# Side-chain choices in a minibinder for a gamma carbonic anhydrase family protein

The target was a gamma carbonic anhydrase family protein from Actinomycetes.

Target sequence: MLTAEDGEVRTGANVVVMENALIRGRGRHPAVLGDAVLIGPHAHINGATVEDEVFVATGVSMFPGAVAGTGSELRINSVLHVNSRLLPGVVVPIGWVAVGDPAELYSPDRHAEIWEIQRALDFEGTVYGVPADTPMRTIMARQADYYAAHLYDRRHAGR

Starting binder sequence: HRVLTPEEREHGEFGLKFLALFDEDDDPAEVERFSRVFAQTAFGISQEEFMAVAREALRERENQ

Structure prediction before any mutation:
């Protein structure tokens, strides 16, 4: 298990985290996993809550403030967006996006509809605003350096 | 060097709010992957374009 080292990550009993999953918690957005949860390979859980008996499949992304309700399932490469709440027992199809509170399900090409829901959620209340002392220049410089270091790989990956 | 459309400016400004979730200690690869998924699913743009509109929004913010 490569990622659950942060003091802002909490888990219940019988949690399985598979290879290369990332569980990130920071400040007002801790990552919280309930009981009997499986986190699939390469899943990214960032400041989100995974309630009891949730199955998170390979490559799923959960964003800050998201809540996957008890017994729900996020299938391969699906997304639960910022501040979105997936109702108990709901299954997100492969590659689909759950957005809203309560979440509605969209195919990923419906990004304009997804954005209209996302923009209406309380982004400031769950995600940090952009305070004056944010290290934004540093973050962007590091992303630029990362991107430059991968110029060779871009010709081969394209993703 | 760019002129942002109103839509691109909105995306850039929300992009800054998204990037503010991260700090200097975060792995750039992780930041890239989260921002790529967000940009694609919320805006329908590449991670490269996401960063470009965010950078221009930051430049405009700093010039106000």
């Amino acid at each position: 298990m490569l990622t659950a080292e942060d003091g802002e990550v909490r888990t219940g009993a019988n949690v399985v985290v598979m290879e290369n999953a990332l569980i990130r918690g920071r400040g007002r957005h801790p990552a919280v996993l309930g009981d009997a949860v499986l986190i699939g390979p390469h899943a990214h859980i960032n400041g989100a809550t995974v309630e009891d008996e949730v199955f998170v499949a390979t490559g799923v992304s959960m964003f800050p403030g998201a809540v996957a309700g008890t017994g729900s399932e996020l299938r391969i490469n699906s997304v639960l967006h910022v501040n979105s709440r997936l109702l108990p027992g709901v299954v997100v199809p492969i590659g689909w996006v759950a957005v809203g509170d309560p979440a509605e399900l969209y195919s990923p090409d419906r990004h304009a509809e997804i954005w209209e829901i996302q923009r209406a959620l309380d982004f400031e209340g769950t995600v940090y605003g952009v305070p004056a002392d944010t290290p934004m220049r540093t973050i962007m410089a590091r992303q630029a350096d990362y991107y430059a270091a991968h110029l060779y790989d871009r010709r081969h990956a394209g993703r | 060097h760019r002129v942002l459309t109103p839509e691109e400016r909105e995306h850039g400004e929300f992009g800054l709010k998204f990037l503010a979730l991260f700090d200097e200690d975060d792995d750039p690869a992780e930041v890239e992957r989260f921002s790529r998924v967000f940009a694609q699913t919320a805006f329908g743009i590449s991670q490269e374009e996401f960063m470009a509109v965010a950078r221009e929004a930051l430049r405009e913010r700093e010039n106000q």

All structures and outcomes here were computed, so they describe predicted interface quality that no experiment has tested.

## The helices facing the target's Phe63 and Trp115

The first design took the starting binder as its parent and changed Lys17 to Ser, Ala29 to Trp and Arg33 to Asn. It ranked worse. Lys17, in the binder's first helix, had lain against the target's Phe123 and formed a salt bridge with Glu124, whereas serine hydrogen-bonded to the backbone of target Val127. In the second helix, Asn33 lost arginine's hydrogen bonds to target His42 and His44, and Trp29 simply met target Tyr146, as alanine had. Shortening the long, charged side chains may have cost more than the new contacts repaid.

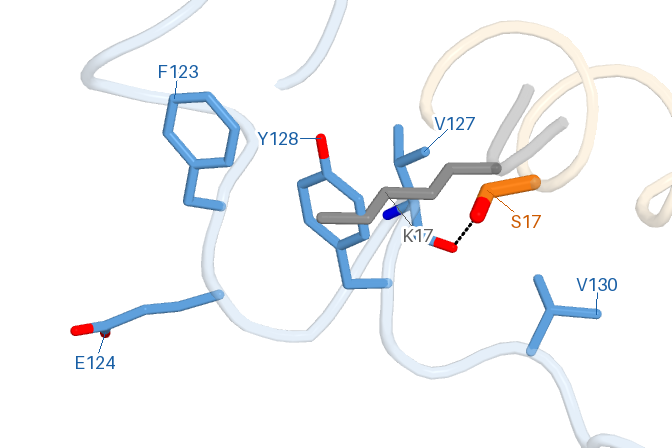
Lys17 to Ser, with the old side chain in gray, the new one in orange and target residues, including Phe123, Glu124 and Val127, in blue. Here and below, any dashes link polar atoms that lie close in one sampled model; the discussion ignores those that don't recur across predictions.

Changing Phe14 to Tyr and Glu62 to Gln left predicted affinity about the same. Tyrosine kept the first helix in contact with the target's Trp115 and Phe123 and added hydrogen bonding to Gln118. In the third helix, neutral Gln62 gave up the salt bridge to target Arg137, and the binder shifted. A gain and a loss may have cancelled, or neither may have mattered much. The starting binder remained the parent.

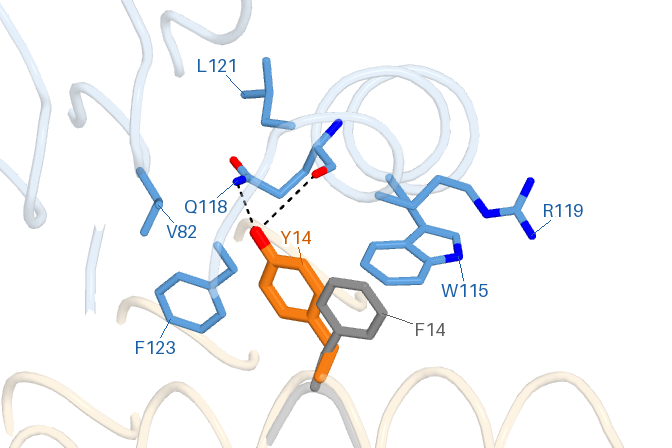
Phe14 to Tyr near target Trp115, Gln118 and Phe123, with the old binder laid onto the new pose.

With Ala29 to Gly, Glu32 to Ser and Phe43 to His, all in the second helix, the design ranked far lower. In the parent, Ala29 and Glu32 had rested on target Tyr146, and Phe43 on target Trp115. The variant could not be placed reliably, so its contacts were unknown. Glycine and serine tend to destabilize helices, and histidine is a more polar partner for tryptophan than phenylalanine is, so either effect could have contributed.

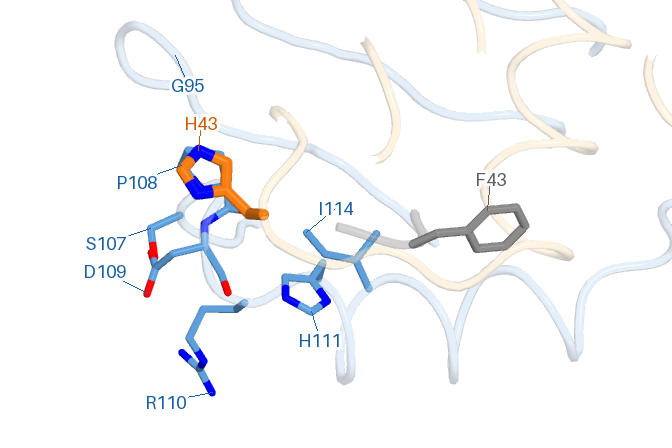
Phe43 to His near target Pro108, His111 and Ile114, with the variant laid onto the parent's pose.

Next came Phe14 to Ala, Phe34 to Leu and Glu48 to Asp, and predicted affinity fell. Ala14 still touched target Trp115 but no longer reached Phe123. Phe34 had projected from the second helix toward the target's Leu22, His44, Asn46 and Phe63, of which leucine retained only His44 and Phe63. In the third helix, Asp48 traded contacts with target Tyr147 and Arg154 for a salt bridge to Arg155. The binder also moved, and the smaller side chains probably filled the interface less well than the rings had.

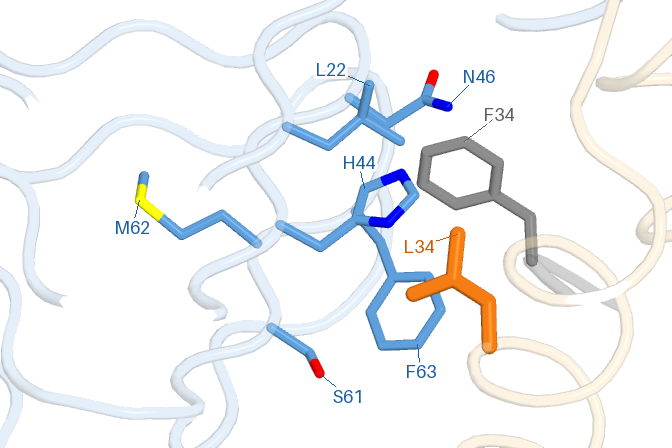
Phe34 to Leu among target Leu22, His44, Asn46 and Phe63.

A design combining Ala20 to Val, Phe38 to Thr and Gln47 to His ranked far worse, and no trustworthy complex emerged. The parent's Ala20 had sat against target Val130, and its Phe38 against target Phe63 and His81, while Gln47 had only grazed the surface. Replacing a large ring with a small polar group was one plausible cause. Valine and threonine also branch close to the backbone, which helices tolerate poorly.

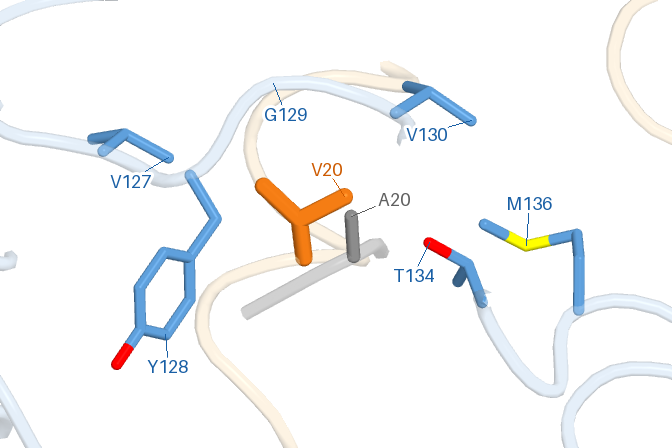
Ala20 to Val near target Val127, Val130 and Met136, with the variant laid onto the parent's pose.

Predicted affinity dropped sharply with Asp26 to Trp, Thr41 to Met and Leu58 to Glu, and the binder's position became uncertain. Each original residue had suited its surroundings. Asp26, in the loop after the first helix, had paired with the target's Arg24 and Arg26. Thr41, in the second helix, had hydrogen-bonded to target His81, and Leu58, in the third, had made a nonpolar contact with target Met136. All of this chemistry changed at once, so no single edit could be blamed.

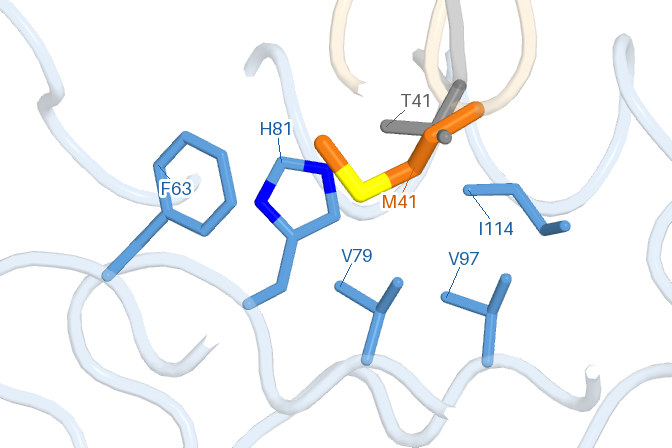
Thr41 to Met beside target Val79, His81 and Val97.

The pair Lys17 to Phe and Gly44 to Asp ranked far below the parent. Phe17 lay against target Thr126 and Val127, in place of lysine's contacts with Phe123 and Glu124. Asp44, in the loop after the second helix, gained a hydrogen bond to target His111. These contacts did not readily explain so large a drop. Both replacements of Lys17 had now accompanied a lower rank, although the loop may also have needed glycine's flexibility.

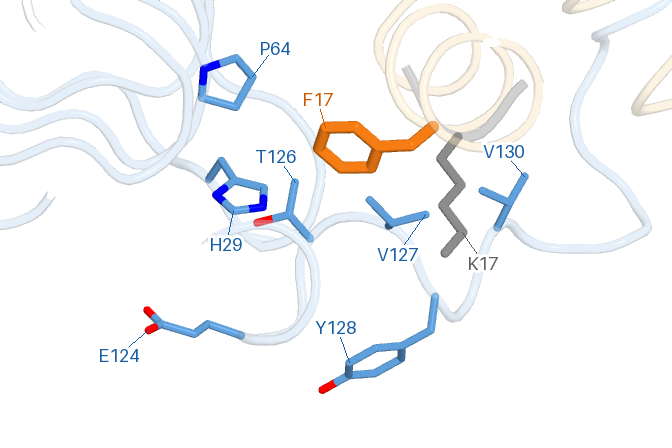
Lys17 to Phe near target Glu124, Thr126 and Val127.

Another design changed Phe14 to Tyr, Phe22 to Ile and Arg33 to Asn, and it ranked better. Tyr14 stayed against the target's Trp115 and Phe123 while hydrogen-bonding to Gln118 and the backbone of Leu121. As the binder shifted, loop residue 22 moved from target Arg24 to Ile139, and binder Asp23 formed a salt bridge with that arginine. This time Asn33 kept a hydrogen bond to target His44. Tyr14 and Asn33 had each appeared earlier without a gain, so the benefit may have depended on their context. All three edits were carried into the new parent.

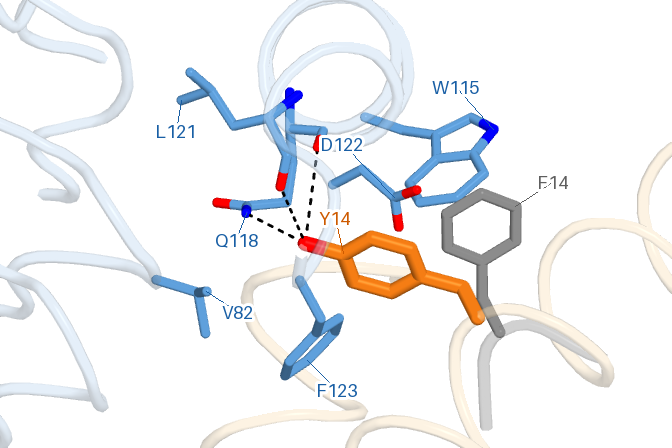
Phe14 to Tyr among target Trp115, Gln118, Leu121 and Phe123.

## Around the target's His81, Met136 and Tyr146

Against this parent, Phe38 to Tyr, Thr41 to Ala and Glu62 to Asp ranked far worse and gave no dependable model of the complex. Binder residues 38 and 41 had both faced target His81. Tyrosine brought a hydroxyl to a site of ring contacts, and alanine removed the hydroxyl that could bond to the histidine. Disturbing this patch was a plausible explanation, though the shorter Asp62 might also have struggled to reach target Arg137.

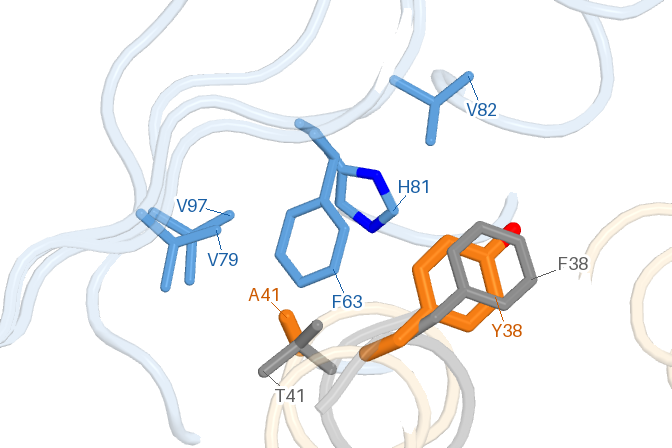
Thr41 to Ala and Phe38 to Tyr beside target Phe63, His81 and Val97.

Glu32 to Ser together with Glu62 to Tyr was expected to hurt considerably. Serine lost the contact with target Tyr146. Glu62 had formed a salt bridge with target Arg137, despite lying near the like-charged Asp133, whereas tyrosine only brushed target Met140 and Tyr152. The binder shifted, and its Tyr14 stopped bonding to target Gln118, suggesting that local edits could unsettle distant parts of the interface.

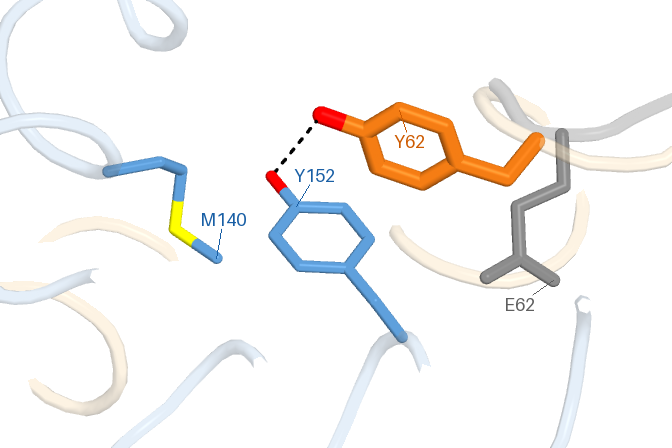
Glu62 to Tyr near target Met140 and Tyr152, with the old binder laid onto the new pose.

In the first helix, Leu16 to His and Phe18 to Tyr produced a large fall in predicted affinity. Leu16 had lain against target Met136, and Phe18 against target Phe63 and Phe123. The variant had no clear placement, so any reason was an inference. Both edits put polar groups into nonpolar contacts, where shedding water is costly unless a hydrogen-bond partner is available.

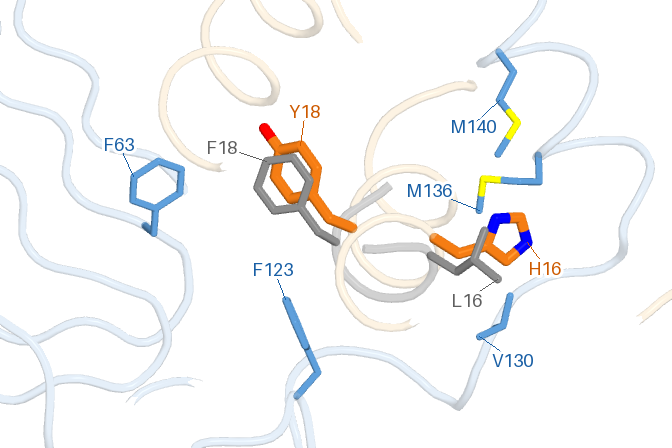
Phe18 to Tyr and Leu16 to His near target Phe63, Phe123 and Met136, with the variant laid onto the parent's pose.

The design with His11 to Met, Glu32 to Thr and Glu62 to Lys ranked much lower. Met11 and Thr32 kept their predecessors' partners, target Trp115 and Tyr146, but Lys62 made no lasting contact. The binder moved, and its Ile22 and Asp23 left target Ile139 and Arg24. Reversing the charge beside target Arg137 may have contributed. Losing that salt bridge was unlikely to be the whole explanation, since the earlier Gln62 design had lost it and held its rank.

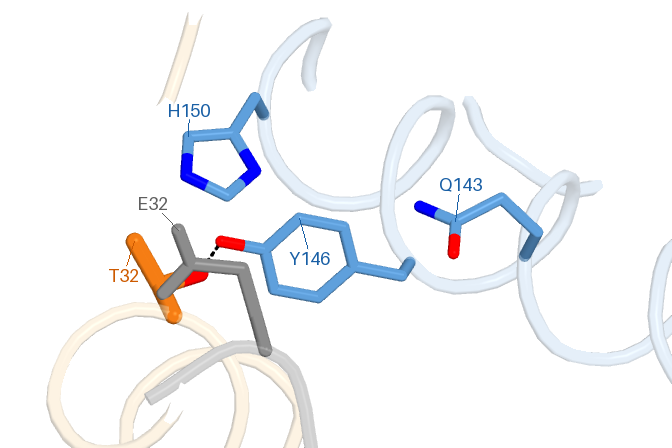
Glu32 to Thr beside target Gln143, Tyr146 and His150.

## The binder's first loop and second helix

Predicted affinity rose with Asp25 to Glu, Asn33 to His and Ala54 to Ser, and this design became the parent. His33 stayed against target His44 but now hydrogen-bonded to Ser61, a plausible use of a ring that can both pack and bond. Glu25 merely exchanged one acidic neighbor on the target, Asp6, for another, Glu5, and Ser54 in the third helix remained at the fringe of target Met140. Elsewhere, binder Asp26 gained a salt bridge to target Arg142, while Tyr14 lost its bonds to target Gln118. His33 offered the most direct explanation, but it was not tested alone.

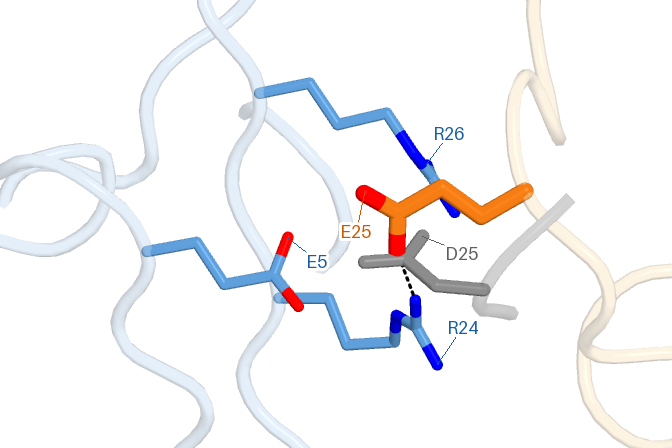
Asp25 to Glu near target Glu5, Arg24 and Arg26, with the old binder laid onto the new pose.

Leu21 to Met, Glu30 to His and Thr41 to Tyr gave a design that ranked far worse and could not be positioned with confidence. Leu21, at the end of the first helix, had fitted against target Pro64 and Val82, and Glu30 had hydrogen-bonded to target His44. Thr41 had bonded to target His81 while touching Val97. A tyrosine may have been too large for that site, although the other edits could also have broken useful contacts.

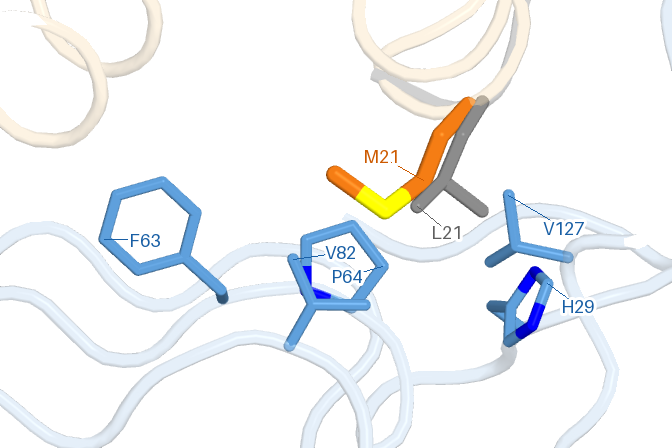
Leu21 to Met near target Phe63, Pro64 and Val82, with the variant laid onto the parent's pose.

When Thr41 to Tyr came with Ala29 to Ile and Gln47 to Phe, predicted affinity fell steeply and the binding mode was again unresolved. Ala29 had touched target Tyr146, while Gln47 had only skimmed target Gln143 and Tyr147. Every design replacing Thr41, whether with methionine, alanine or tyrosine, had ranked far lower. This suggested a need for a small side chain with a hydroxyl, though other edits were always present.

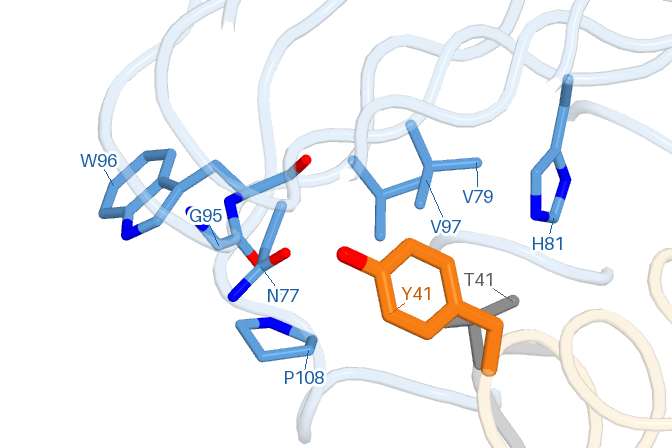
Thr41 to Tyr near target Val79, His81 and Val97, with the variant laid onto the parent's pose.

With Ala42 to Gln and Arg61 to Val, the design ranked lower. Ala42 had simply rested on target Trp115, whereas glutamine added hydrogen bonds to the target's His81, Gln118 and Trp115 backbone. In the third helix, Val61 met target Met140, where arginine had hardly engaged the target. However, the binder shifted, parting its Leu19 from target Met136 and its Asp26 from target Arg142. The richer local contacts may have come at the expense of the overall fit.

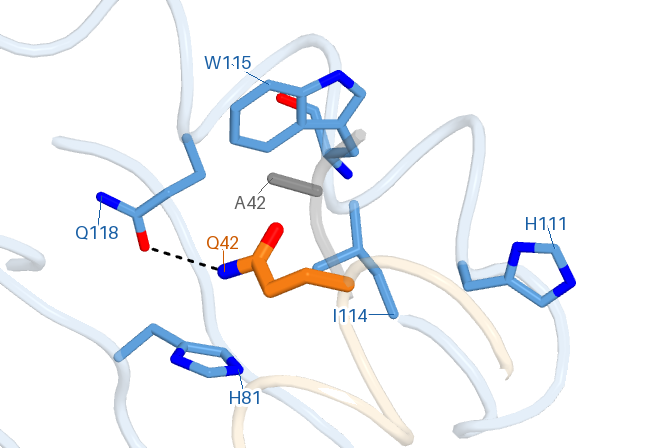
Ala42 to Gln among target His81, Trp115 and Gln118.

The loop edits Ile22 to Phe and Glu25 to Asp, both returns to the starting residues, ranked higher and were kept. Phe22 lacked isoleucine's backbone hydrogen bond to target Arg26, but it retained target Pro64 and also reached Asn46. The shorter Asp25 no longer sat near target Glu5. Binder Asp26 exchanged its salt bridge with target Arg142 for one with Arg26 and a hydrogen bond to Asn46. Broader packing and reduced charge repulsion could each have helped.

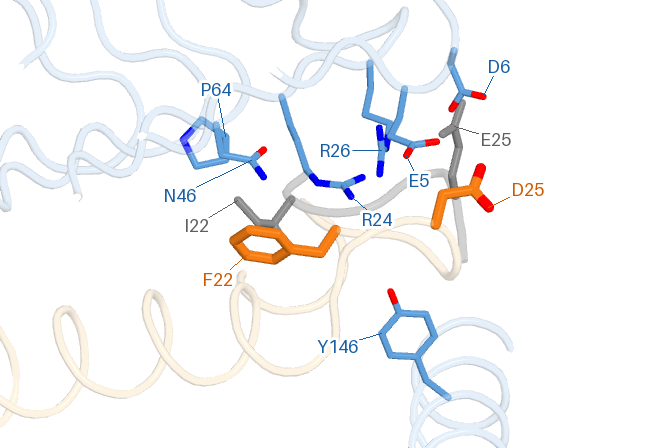
Ile22 to Phe and Glu25 to Asp near target Glu5, Arg26, Asn46 and Pro64.

## The interface as a whole

That design was the best overall and ranked far better than the starting binder. Its net edits were Phe14 to Tyr, Arg33 to His and Ala54 to Ser.

Final binder sequence: HRVLTPEEREHGEYGLKFLALFDEDDDPAEVEHFSRVFAQTAFGISQEEFMAVSREALRERENQ

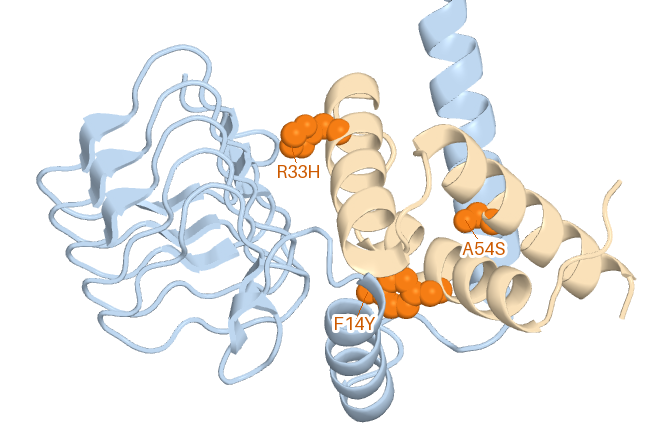
The whole final complex, with the target in pale blue, the binder in pale orange and side chains that differ from the start as orange spheres.

The predictions favored a broad nonpolar face on the binder. Phe18, Phe34 and Phe38 gathered around target Phe63, while Leu21 and Phe22 covered target Pro64. Ala42 and Phe43 met target Trp115, and Leu16, Leu19 and Leu58 lay on the patch formed by target Met136 and Met140.

Polar groups were favored where they found partners. Position 14 suited a ring with a hydroxyl, which finally touched target Trp115 and bonded to Asp122 and Tyr128. Position 33 suited a polar ring beside target His44 and Ser61, and position 41 a compact threonine beside target His81. The acidic Asp23 and Asp26 paired with target Arg26, and Glu62 with target Arg137.

The predictions disfavored designs that shrank the central phenylalanines, made nonpolar contacts polar, enlarged Ala42, or replaced Lys17, Glu32 or Thr41. Because edits always came in groups, these preferences were inferred from combinations. Across them, a new hydrogen bond was not enough by itself to raise predicted affinity, and the designs that ranked higher all kept the binder's central phenylalanines and Thr41.